# A nanobody against a Sphingopyxis homeodomain protein

A histidine at the end of a helix, just ahead of a short loop, marks this site on the homeodomain phBC6A51-type domain-containing protein of Sphingopyxis witflariensis. The binder is a 121-residue nanobody. All structures and verdicts here come from computation, not measurement.

Target sequence: MPTLIAKERDMILRDRDGTKQDVLSNQERMLRLAERDHGLTAKVIAAETGIPVPTIQSWRRSPPVAMALADFVLVCRVIPDSLTSLCTEPSGKHVGTNGPEEGDLDAVASHAGDFAHEYQKARHPASPGGVAIVPQEAAKLHEIRGGLVAVARRAA

Starting nanobody: QVQLQESGGGVVGPGGSLRLACAFSGRTFSDYNMAWFRQTPGEERDFVAAIFGPQGVESYGDFVEGRFTITRDNAKNTVNLQMNFLKPEDTADYYCAAGGAFRGRGEWEYWGQGTQVTVSS

Numbering runs sequentially along each chain, not by antibody convention. At the start, the nanobody's Phe47 and Trp108 rest against target His38, while CDR2 covers target Gly39, Leu40, Lys43 and Val44.

## CDR2 and CDR3 around the histidine

Step 1 combines Phe52Tyr, Arg105Phe and Gly106Ala, and the variant is predicted to engage the target more strongly than the start. In CDR2, Tyr52 still lies against target Leu40 and Val44 and adds a hydrogen bond to the His38 backbone. In CDR3, position 105 trades a salt bridge with target Glu101, and proximity to like-charged Arg154, for hydrophobic contact with Val78. Ala106 only grazes target Pro80. The pose shifts, and all three swaps carry forward as the current lead.

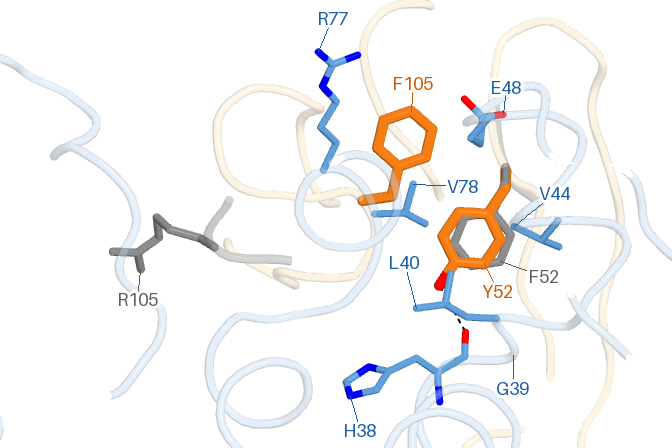
Arg105Phe and Phe52Tyr near target His38, Leu40, Val44 and Val78, with old side chains gray, new ones orange and target residues blue. Dashes in these pictures mark polar contacts in a single prediction; some don't hold up in repeat predictions, and the text doesn't count them.

Step 2 is the reversion Phe105Arg, which leaves the predicted interaction about where it was. The nanobody shifts, and Arg105 meets target Thr97 instead of Val78. The earlier gain therefore probably owes more to Tyr52, Ala106 or both. The current lead keeps Phe105.

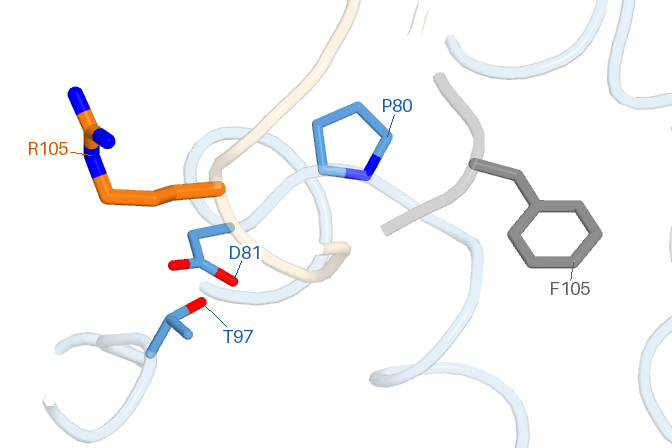
Phe105Arg beside target Pro80, Asp81 and Thr97.

Step 3 makes Tyr52Pro, Ser59Arg and Gly104Ser. Predicted verdict: a greatly impaired binder. No reliable bound arrangement emerges. In the current lead, Tyr52 and Ser59 hydrogen-bond to the target backbone at His38 and Gly39, while Gly104 brushes target Arg77. Losing those bonds is a plausible cause, but no single swap can be blamed.

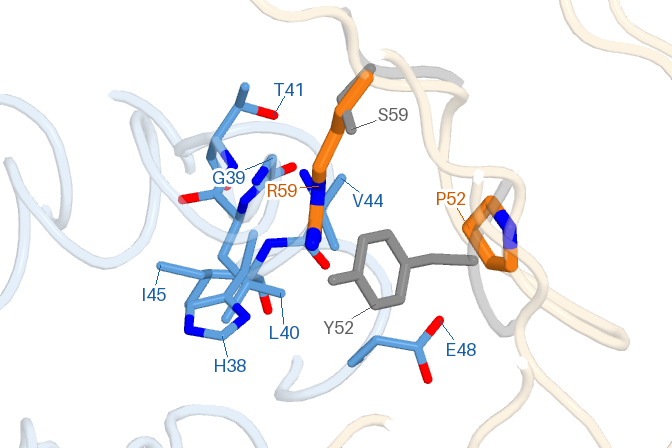
Ser59Arg and Tyr52Pro overlaid on the earlier pose, by target His38, Gly39 and Leu40.

In step 4, given Pro54Lys, Arg103Lys and Phe105Trp, computed binding stays roughly level. Pro54 skims target Glu48 and Arg103 leans on target Pro100, but neither lysine finds a lasting partner. Trp105 retains target Val78, and in the shifted pose the Ala106 backbone bonds to target His38. Gains and losses may cancel, and the swaps are not kept.

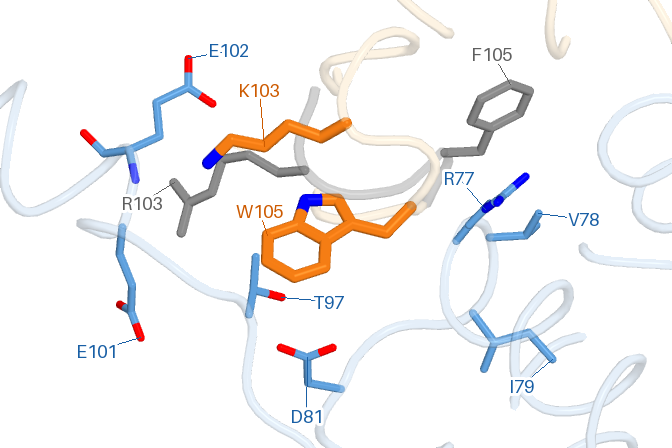
Phe105Trp and Arg103Lys near target Arg77, Val78 and Thr97.

## The flanks at target Lys43 and Pro80

Step 5's Val57Arg variant is expected to engage the target far less strongly than the current lead. This CDR2 valine sits against Lys43 and Val44 on a target helix. Arginine keeps both contacts and reaches Ala47, but puts a positive charge beside Lys43. Its length and charge probably both count against it, despite a new hydrogen bond from binder Glu107 to target Ser82.

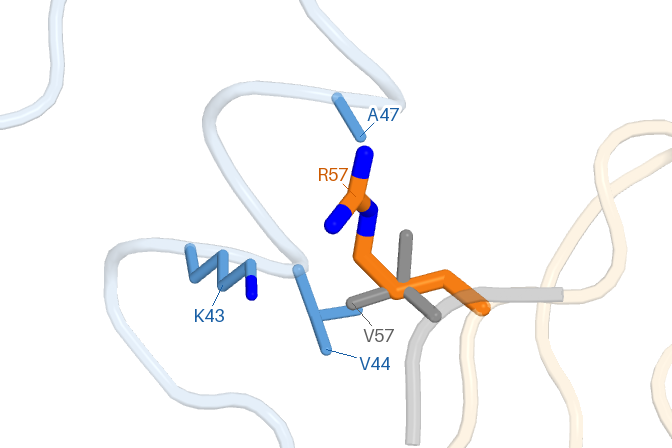
Val57Arg against target Lys43, Val44 and Ala47.

The thing to know about step 6, Glu107Leu, is that it hardly alters predicted binding. Glutamate scarcely reaches target Pro80, whereas leucine settles against both Pro80 and His38. The pose moves, bringing binder Phe102 onto target Arg77 and adding hydrogen bonds from the CDR3 backbone to target Asp81 and Thr97, while Phe105 leaves target Val78. The extra contacts yield no net benefit, so Glu107 stays.

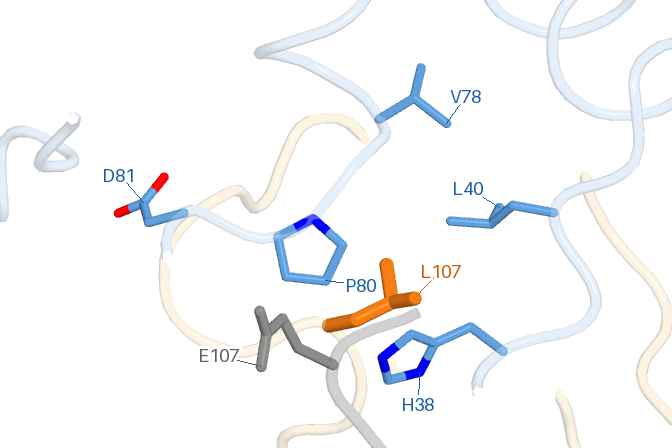
Glu107Leu near target His38, Pro80 and Asp81.

## The target's His38 to Leu40 segment and nearby Val78

Step 7 is Tyr52Ile. Computed verdict: a much weaker binder. Isoleucine preserves the hydrophobic contacts with target Leu40 and Val44 but has no hydroxyl for the His38 backbone. The accompanying shift also brings binder Asp62 near like-charged target Glu35. Hydrophobic contact alone appears unable to replace what tyrosine offers.

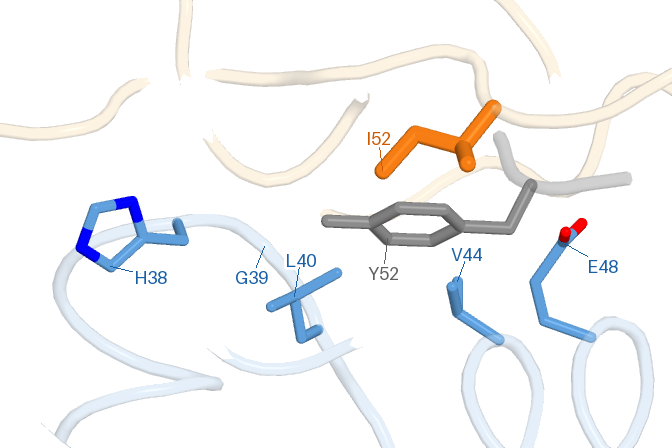
Tyr52Ile with target His38, Leu40 and Val44.

With Ser59Pro, Phe105Tyr and Trp108Phe in step 8, predicted binding drops sharply. The nanobody cannot be placed with confidence. Proline lacks the hydroxyl that Ser59 offers target Gly39, phenylalanine lacks the ring NH that Trp108 can offer target His38, and tyrosine adds polarity to the ring facing target Val78. Any of these could contribute.

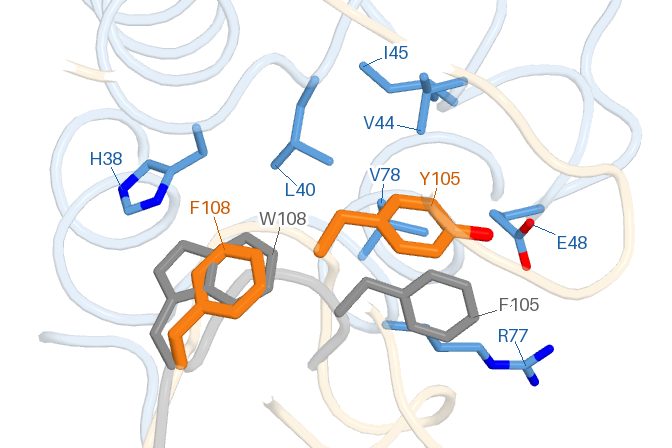
Phe105Tyr and Trp108Phe overlaid on the earlier pose, near target His38, Leu40 and Val78.

Step 9's Ala106Val variant is modelled as engaging the target less strongly than the current lead. Valine adds only glancing contacts with target Asp81 and Thr97 to alanine's light touch on Pro80, and neighbouring Phe105 loses target Val78. A branched side chain may disturb how CDR3 sits.

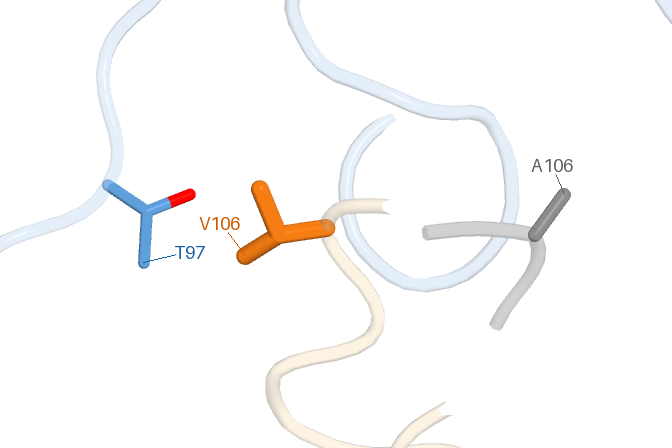
Ala106Val beside target Thr97.

Step 10 brings Tyr52Met, Gly104Ser and Glu107Asp, which together greatly weaken the predicted interaction. There is no dependable pose to inspect. Gly104 and Glu107 have little target contact in the current lead, so suspicion falls on losing the tyrosine's bond to target His38, though this step does not isolate it.

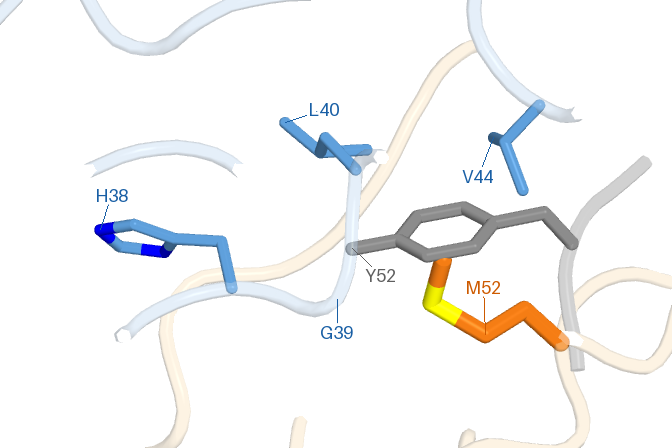
Tyr52Met near target His38, Gly39, Leu40 and Val44.

Step 11 is Ser59Leu alone. Predicted verdict: a severely impaired binder. Serine lies close against target Gly39 and bonds to its backbone, whereas the leucine variant finds no clear placement. Glycine leaves the main chain accessible, which probably suits a small polar partner better than a bulky hydrocarbon.

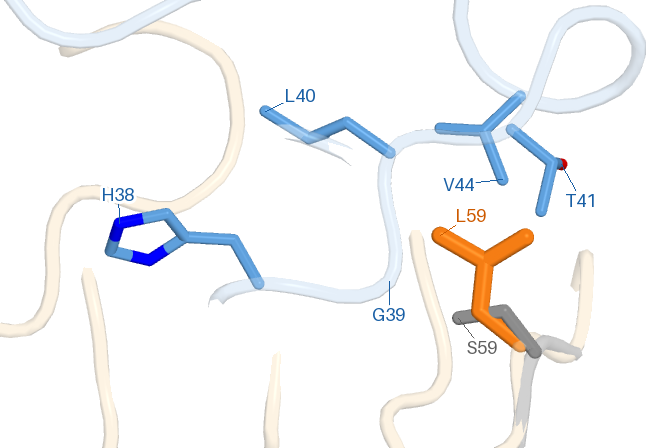
Ser59Leu overlaid on the earlier pose, by target Gly39, Leu40 and Thr41.

Given Tyr52Gly in step 12, computed binding falls steeply, and the bound arrangement is uncertain. Glycine removes both the ring that covers target Leu40 and Val44 and the hydroxyl that reaches His38. It may also loosen CDR2.

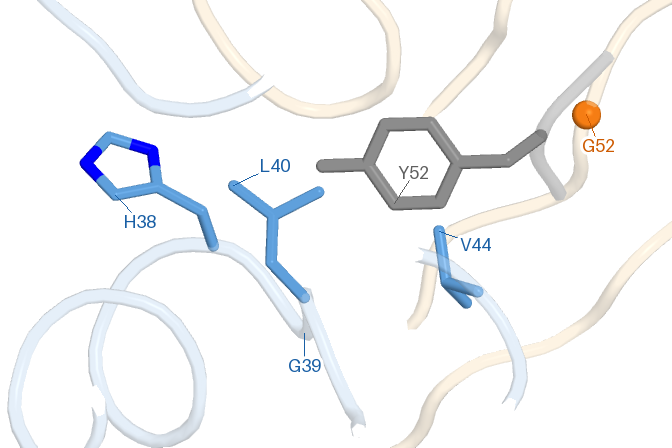
Tyr52Gly overlaid on the earlier pose, by target His38, Leu40 and Val44.

Step 13's Trp108Tyr variant is predicted to engage the target far more weakly than the current lead. Trp108 hydrogen-bonds to target His38, and its replacement gives no trustworthy pose. Tyrosine is also aromatic and can donate a hydrogen bond, so the size and geometry of the indole seem to matter.

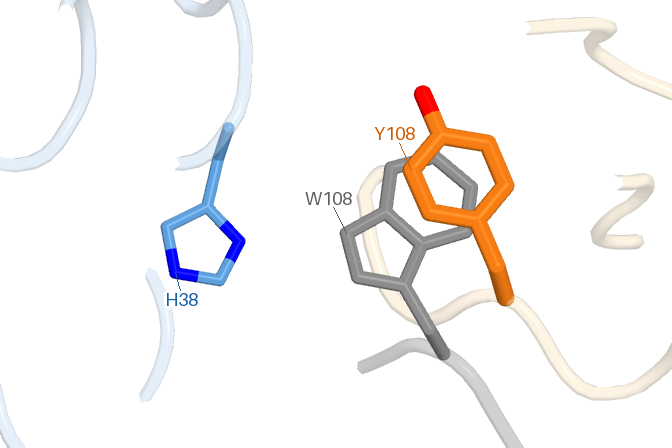
Trp108Tyr beside target His38.

Step 14, Tyr52Lys, weakens the modelled interaction by a wide margin and leaves the nanobody's position unresolved. Lysine could in principle bond to the target's His38 backbone, but a flexible, charged chain is probably a poor substitute for a rigid ring over Leu40 and Val44.

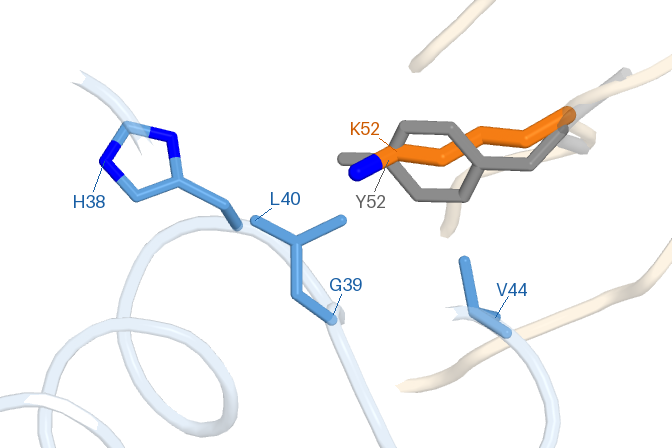
Tyr52Lys overlaid on the earlier pose, by target His38, Leu40 and Val44.

## The CDR loops and the target's Val44 helix

Step 15 is Phe102Pro. Predicted verdict: an improved binder. Neither residue at this CDR3 position holds a consistent target contact, so direct contacts do not explain the result. The pose shifts, however, and binder Phe105 gains target Leu40 and Val44. Proline may restrict the loop to a shape that presents the ring to this hydrophobic patch. The variant becomes the current lead.

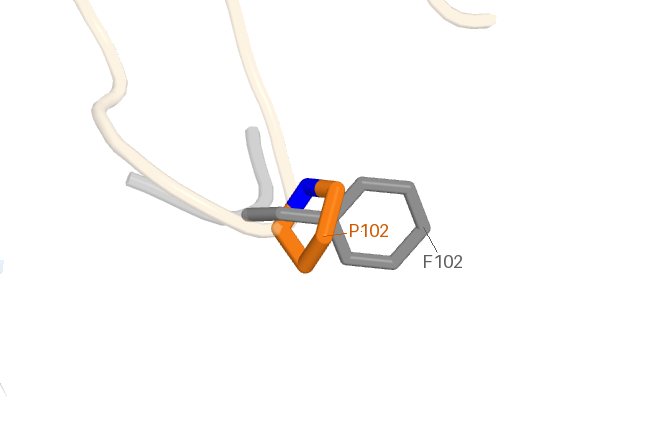
Phe102Pro, with the old binder laid onto the new pose and no target residue near enough to draw.

With Val57Trp in step 16, expected binding drops far below that of the current lead. Tryptophan keeps target Lys43 and reaches Ala47 but loses Val44, and a new contact between binder Glu107 and target Pro80 does not compensate. Since both arginine and neutral tryptophan fare badly here, size is the likelier shared problem. Val57 stays.

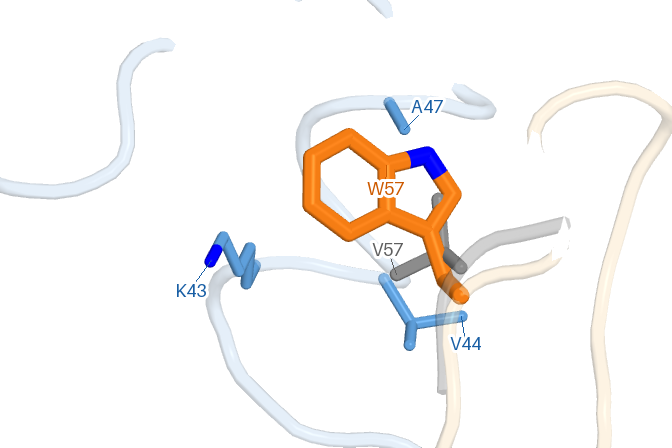
Val57Trp against target Lys43, Val44 and Ala47.

## The whole interface

The best design comes from step 15 and carries Phe52Tyr, Phe102Pro, Arg105Phe and Gly106Ala. It is predicted to bind far better than the start, with a confidently modelled interface.

Final nanobody: QVQLQESGGGVVGPGGSLRLACAFSGRTFSDYNMAWFRQTPGEERDFVAAIYGPQGVESYGDFVEGRFTITRDNAKNTVNLQMNFLKPEDTADYYCAAGGAPRGFAEWEYWGQGTQVTVSS

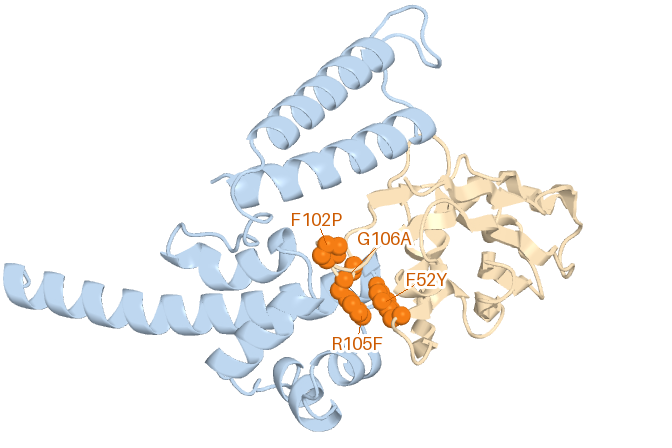
The final complex, with the target pale blue, the binder pale orange and side chains that differ from the start as orange spheres.

The predictions favor a binder that surrounds target His38 and Gly39 with hydrogen bonds. That means tyrosine at 52, a small polar serine at 59, tryptophan at 108 and the backbone of a compact alanine at 106, with framework Phe47 resting alongside.

They also favor hydrophobic cover next to those bonds. A modest valine at 57 suits target Lys43 and Val44, while Phe105 spans target Leu40, Val44, Glu48 and Val78, apparently helped by proline at 102. Binder positions 105 and 107 tolerate some change, at least before that proline is present.

The swaps to avoid, by these predictions, are large side chains at 57 or 59, positive charge beside target Lys43, branching at 106, and replacements for Tyr52 or Trp108 that keep only part of their chemistry.